# Editing a minibinder against nephrin

Nephrin target sequence: MALRIPIQAPLLLMGLLTTGLAQLPIAASVSRGFWALPENTTVVEGAAVELQCGVSAPGSTVQWAKDGLLLGPDPRIPSFPRYHLEGDPTRGEFHLHIEACDLSDDAEYECQVGRSETGPELVSPRVLLSVLGMSERPP

Starting binder sequence: MTQEERHAQRKRILALIKKFREALAEFHEKRFGENPDPLSESEYEEIREFAKRKFEELLDENPEFKDSEQARPFYELALQNFIQAVKESQ

Predicted structure:
């Protein structure tokens, strides 16, 4: 029953000469320009949420979009008082924090990095924040 | 309203806003497309006045949103985004 993989072939290539060659970087490997990406998230009305955006693109303007509409580069996001950016921008942290989620926050979000001398415009995957009302909570 | 009904309503609002954004782009191209100079404050006011009229027209065509506060934040943000994009293109 034991499936024996020749240690000499794969593990010596991976252990000595093949250390990690057949294995991809850990699951936390970043896409080009992003080191943290948002993910689809479901919350109940009233909860806080934070959508991740970590960027390795110094000097670039970073903004979030809600349903394809840019929220602006101001970390306070004045058009949406319950929203703000969280983190240290000098470390590339531009997380979107939403306090006391309500049903109007149920939308698609993406993090956008403006073109700069360090590279082209980048856009994170679109993610869905689902906000469930009180009657919609799982039992 | 159920979650599914809220999602459907959001999609209808976004479709209305898409038409609005397209109308802004078309107006700008027709009115200023060959002009190399940065827009004046009065020319930005022309954009805002067009935007107001166009949004009211779209609300009339979509009466389910006419008195709705739900579409107005999208309109305001879409207009703000457009004005900023025009300023940055100059």

All structures and all effects of sequence changes are computed predictions, not measurements.

## Mutant 1

For the binder edits Gln3 to Glu and Ala78 to Gln, the predicted change in binding is a large decrease. In the parent sequence, the best design so far, Gln3 in helix 1 makes a backbone hydrogen bond to target Glu136, and Ala78 in helix 3 grazes target Leu69. The mutant has no reliable placement on the target. Repulsion between Glu3 and target Glu136 is plausible, but neither edit is tested alone.

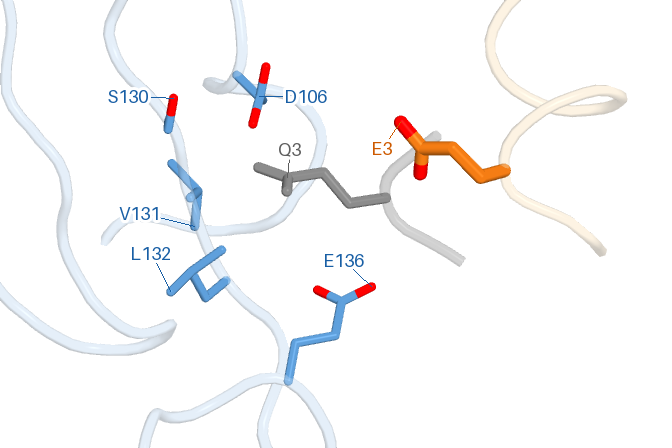
Gln3 to Glu on the parent's pose near target Asp106 and Glu136, with the old side chain gray, the new one orange and target residues blue. Each close-up shows one of several predicted models, with close polar atoms joined by dashes; the text goes by what most predictions agree on, which may be fewer bonds.

## Mutant 2

With Gln3 to Ala, Ile17 to Val and Leu77 to Tyr, modelled binding is severely impaired. Binder Leu77, in helix 3, normally rests against target Leu69 and Phe80, while Ile17 has no lasting contact. Tyrosine may fit this hydrophobic patch poorly, although the mutant's position is too uncertain to show it.

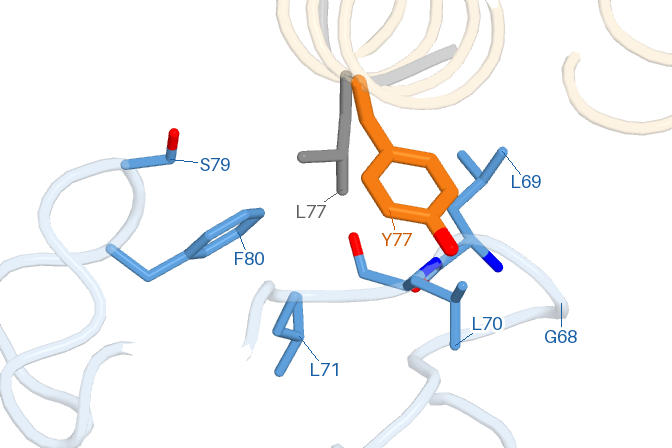
Leu77 to Tyr on the parent's pose, near target Leu69, Leu71 and Phe80.

## Mutant 3

The mutant with Met1 to His and Arg6 to Ile is predicted to be a far worse binder than the parent sequence. Binder Arg6, in helix 1, both lies against target Leu103 and forms a salt bridge with target Glu136. Isoleucine keeps only the packing, and His1 loses a marginal contact with the same glutamate. The binder shifts, and its Gln3 hydrogen bonds to target Val131 instead of Glu136. The lost charge pair may explain the decline.

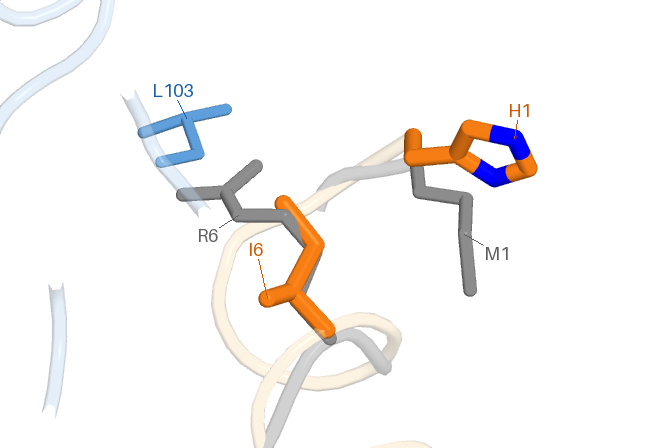
Arg6 to Ile and Met1 to His with target Leu103, the old binder overlaid on the new pose.

## Mutant 4

The model estimates that Thr2 to Ala, Leu77 to Trp and Asn81 to Asp greatly diminish binding. In the parent sequence, Thr2 is peripheral, but Asn81 in helix 3 touches target Leu70 and hydrogen bonds to its backbone. No dependable complex emerges for the mutant. Aspartate lacks asparagine's hydrogen bond donor and tryptophan is much larger than leucine, so either could be responsible.

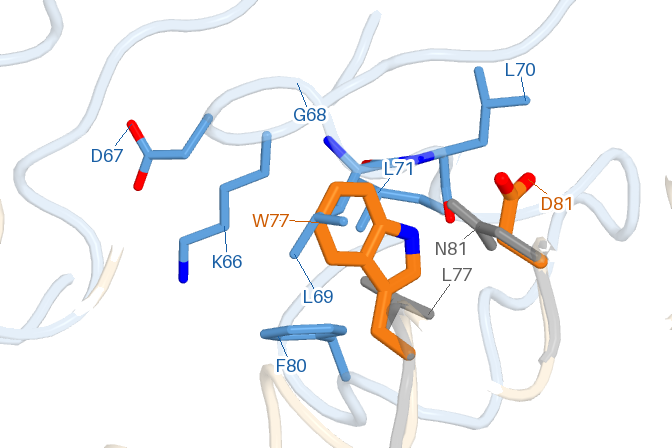
Leu77 to Trp and Asn81 to Asp on the parent's pose, near target Leu69, Leu70 and Phe80.

## Mutant 5

For Thr2 to Arg, Arg6 to Asn and His7 to Lys, the computed change in binding is a steep drop. Binder Arg2 gains a salt bridge to target Glu45, and both Arg2 and Asn6 contact target Leu103. However, position 6 loses its salt bridge to target Glu136, and position 7 its hydrogen bond to target Asp106. The new contacts apparently cannot replace the old ones.

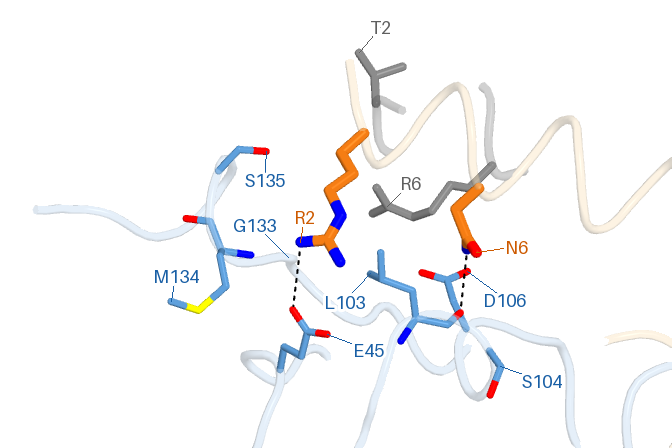
Arg6 to Asn and Thr2 to Arg, near target Glu45, Leu103 and Asp106.

## Mutant 6

With His7 to Arg and His28 to Tyr, modelled binding improves. Where histidine offers a hydrogen bond to target Asp106, binder Arg7 forms a salt bridge, and it also lies against target Leu128 and hydrogen bonds to target Ser130. Arginine's long side chain and broad, charged tip seem suited to this mixed surface. Tyr28, further along helix 1, makes no stable contact, so Arg7 is the likelier cause, though it is not tested alone. Both edits enter the parent sequence.

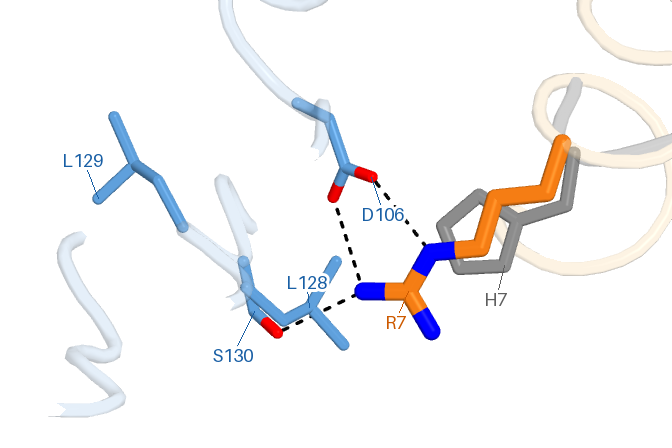
His7 to Arg near target Asp106, Leu128 and Ser130, the old binder overlaid on the new pose.

## Mutant 7

The mutant with Arg10 to Gln and Ser89 to Gln is expected to bind far less well than the parent sequence. Binder Arg10, in helix 1, forms salt bridges with target Asp67 and Asp106, hydrogen bonds to the latter's backbone and touches target Ala107. Ser89 has no regular partner. The mutant cannot be placed with confidence, plausibly because neutral glutamine cannot pair with these acids as arginine does.

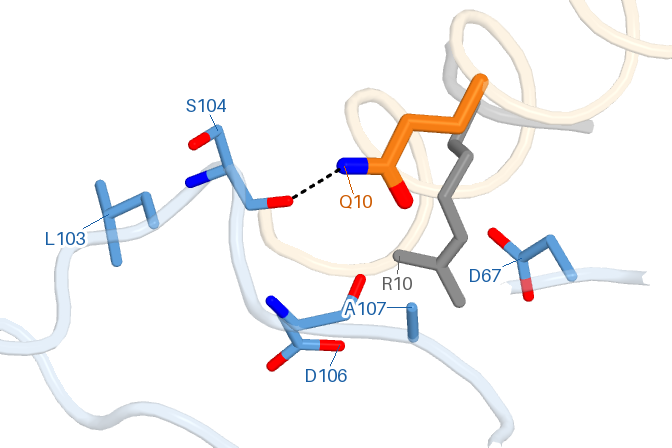
Arg10 to Gln, near target Asp67, Asp106 and Ala107.

## Mutant 8

The model estimates that Leu14 to Glu, Phe74 to Leu and Phe82 to Leu sharply weaken binding. Binder Leu14 sits against target Asp67, so glutamate brings like charges together, probably at a cost despite a new salt bridge to target Arg126. Leu74 retains contact with target Leu69, but Leu82 loses target Ile5. The binder also moves, and its Asn81 no longer packs against target Leu70.

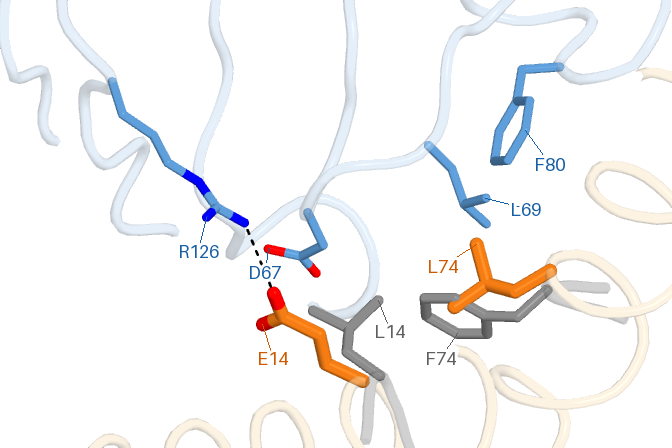
Leu14 to Glu and Phe74 to Leu near target Asp67, Leu69 and Arg126, the old binder overlaid on the new pose.

## Mutant 9

For Arg7 to Met and Phe74 to Met, the predicted change in binding is a decrease. Binder Met74 still meets target Leu69, but Met7 keeps none of arginine's contacts with target Asp106, Leu128 and Ser130, and the binder shifts. A long side chain alone seems insufficient at position 7.

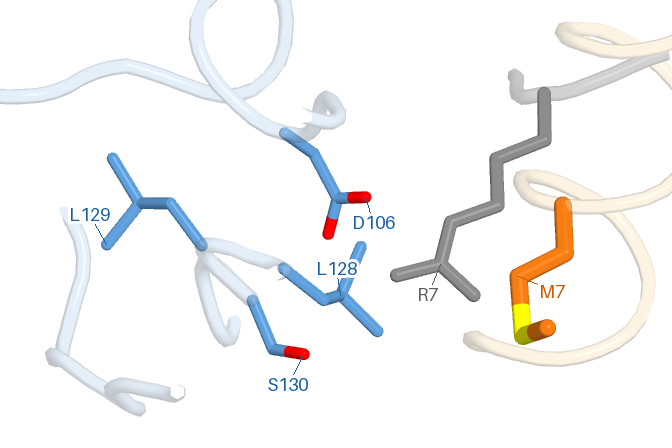
Arg7 to Met, near target Asp106, Leu128 and Ser130.

## Mutant 10

With Arg6 to Glu and Asn81 to Gln, modelled binding is greatly impaired. The mutant has no trustworthy pose, so any explanation rests on the parent's contacts. Binder Glu6 would face target Glu136 with a like charge, and the longer Gln81 might misalign the hydrogen bond to target Leu70.

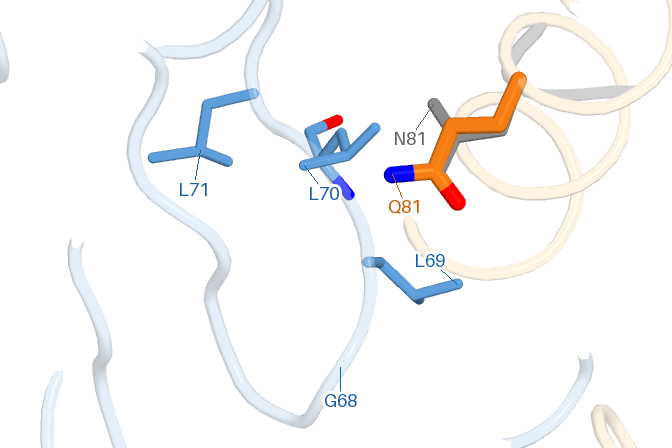
Asn81 to Gln on the parent's pose, near target Leu69, Leu70 and Leu71.

## Mutant 11

The Pro73 to Asp mutant is predicted to be a better binder than the parent sequence. Binder Pro73, in helix 3, has no lasting target contact, and Asp73 only brushes target Phe80, so direct contacts do not explain the gain. The pose changes, perhaps because removing a rigid proline lets the helix settle differently. The edit is carried forward.

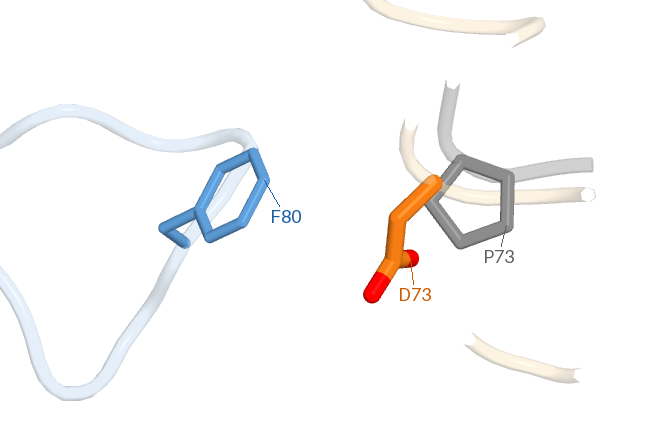
Pro73 to Asp, with target Phe80.

## Mutant 12

The model estimates that Leu77 to Phe, Asn81 to Lys and Glu88 to Pro greatly reduce binding. In the parent sequence, Leu77 now nestles among target Leu69, Leu71 and Phe80. The mutant's placement is uncertain, and each edit is suspect: phenylalanine may crowd that patch, lysine removes the amide that bonds to target Leu70, and proline may distort helix 3.

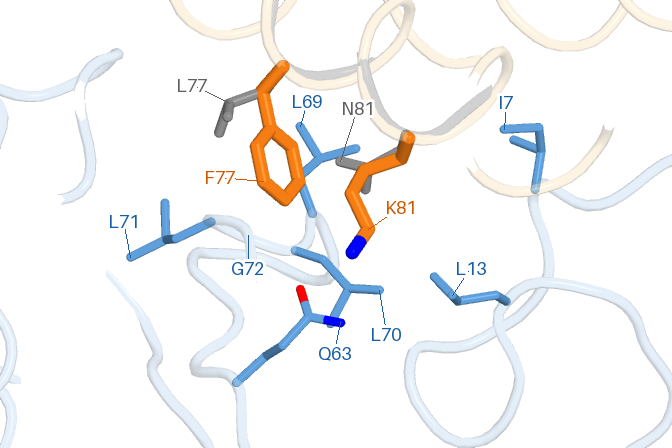
Leu77 to Phe and Asn81 to Lys on the parent's pose, near target Leu69, Leu70 and Leu71.

## Mutant 13

For Leu14 to Phe, Tyr28 to Asp and Glu88 to Leu, the computed change in binding is a large loss. In the current parent sequence, Leu14 touches target Asp67, Tyr28 touches target Ile5, and Glu88 has no regular partner. Added bulk at position 14 or lost packing at 28 could matter, but without a reliable mutant complex the cause stays open.

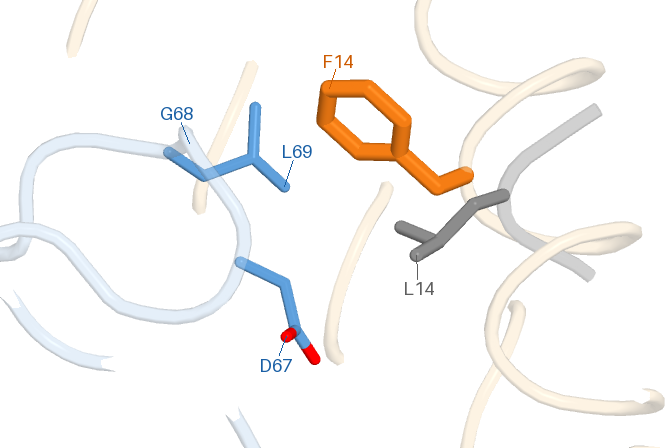
Leu14 to Phe, near target Asp67, Gly68 and Leu69.

## Mutant 14

With Leu77 to Ile alone, modelled binding is severely impaired. Binder Ile77 keeps contact with target Phe80 but loses target Leu69 and Leu71. The two side chains are the same size and similarly hydrophobic, but isoleucine branches closer to the backbone. This patch therefore appears to select for shape.

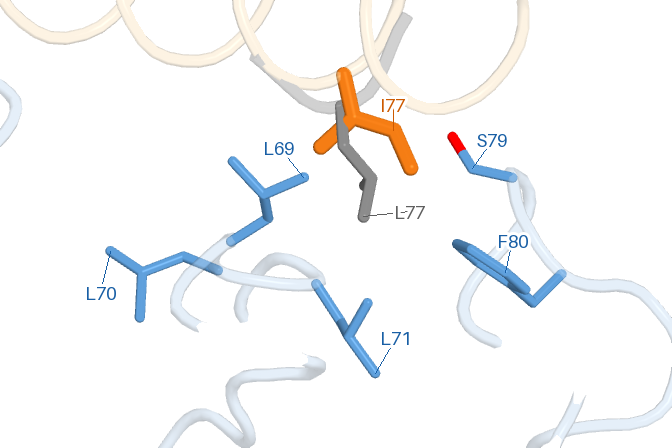
Leu77 to Ile, near target Leu69, Leu71 and Phe80.

## Mutant 15

The mutant with Gln9 to Lys, Asn35 to Gln and Phe74 to Tyr is expected to bind better than the parent sequence. Binder Tyr74, in helix 3, preserves the ring's packing against target Lys66 and Leu69, and adds both packing and a hydrogen bond with target Asp67. Its hydroxyl seems to suit the boundary between hydrophobic and acidic surface. Lys9 in helix 1 and Gln35 in a loop make no stable contacts, though their contribution cannot be excluded. All three edits join the parent sequence.

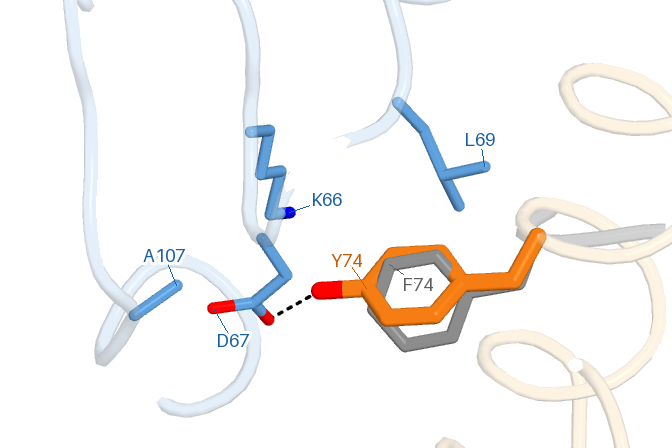
Phe74 to Tyr, near target Lys66, Asp67 and Leu69.

## Mutant 16

The model estimates that Tyr74 to Trp and Leu77 to Ala sharply diminish binding. No credible pose results. Tryptophan lacks the hydroxyl available to target Asp67, and alanine is probably too short to span target Leu69 and Phe80, but the two effects cannot be separated.

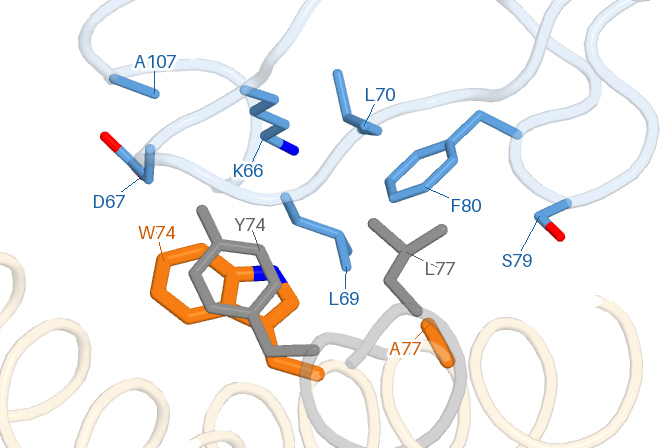
Tyr74 to Trp and Leu77 to Ala, near target Asp67, Leu69 and Phe80.

## Mutant 17

For Thr2 to Glu and Gln70 to Ala, the predicted change in binding is a decrease. Binder Thr2, just before helix 1, only skims target Glu136, but glutamate puts a second negative charge there. Ala70 loses a faint contact with target Ser104, and the binder shifts. Charge repulsion is a reasonable, unproven explanation.

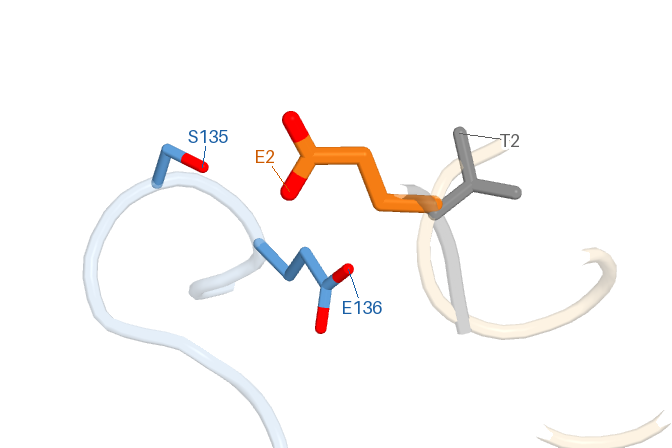
Thr2 to Glu, near target Ser135 and Glu136.

## Mutant 18

With Arg21 to Lys, modelled binding is essentially unaltered. Binder Arg21, in helix 1, lightly touches target Gly68 and Leu69, and lysine still grazes the latter. This peripheral site appears to accept either positive side chain. The parent sequence keeps arginine.

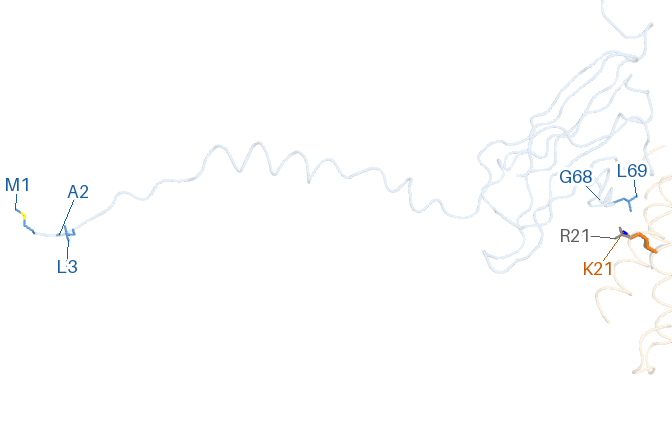
Arg21 to Lys, near target Gly68 and Leu69.

## What nephrin wants from a binder

The best design combines His7 to Arg, Gln9 to Lys, His28 to Tyr, Asn35 to Gln, Pro73 to Asp and Phe74 to Tyr. Its interface is modelled with confidence, and it is predicted to bind far better than the starting design.

Final binder sequence: MTQEERRAKRKRILALIKKFREALAEFYEKRFGEQPDPLSESEYEEIREFAKRKFEELLDENPEFKDSEQARDYYELALQNFIQAVKESQ

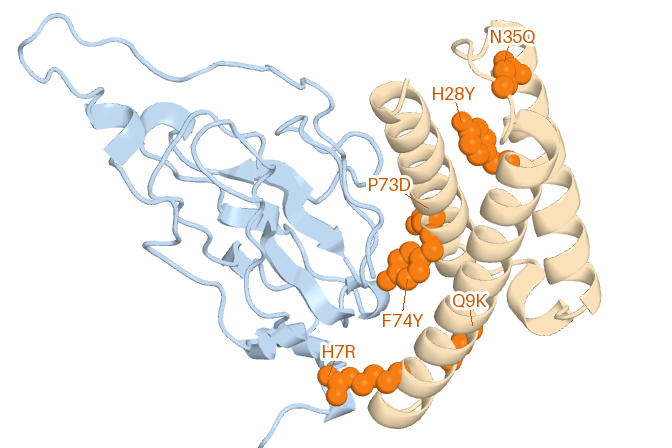
The final complex, with the target pale blue, the binder pale orange and side chains that differ from the start as orange spheres.

On binder helix 1, the predictions favor arginines facing the target's acids: Arg6 pairs with Glu136, Arg7 with Asp106 and Arg10 with Asp67. Each also packs against a nonpolar target residue, respectively Leu103, Leu128 and Ala107. Binder Gln3 adds hydrogen bonds to target Asp106 and Glu136, and Leu14 rests against target Asp67.

On helix 3, they favor close fit. Binder Tyr74 supplies a ring for target Lys66 and Leu69 and a hydrogen bond for Asp67, while Leu77 fits target Leu69 and Phe80. The binder amides Gln80 and Asn81 hydrogen bond to target Ser79 and the Leu70 backbone, respectively. Aspartate is preferred to proline at position 73, for unclear reasons.

The predictions disfavor removing the three interface arginines, placing acids near target Asp67 or Glu136, and replacing binder Leu77 or Asn81. Most of these cautions come from mutants with several edits. The firmest concerns Leu77, where even isoleucine on its own causes a large predicted loss.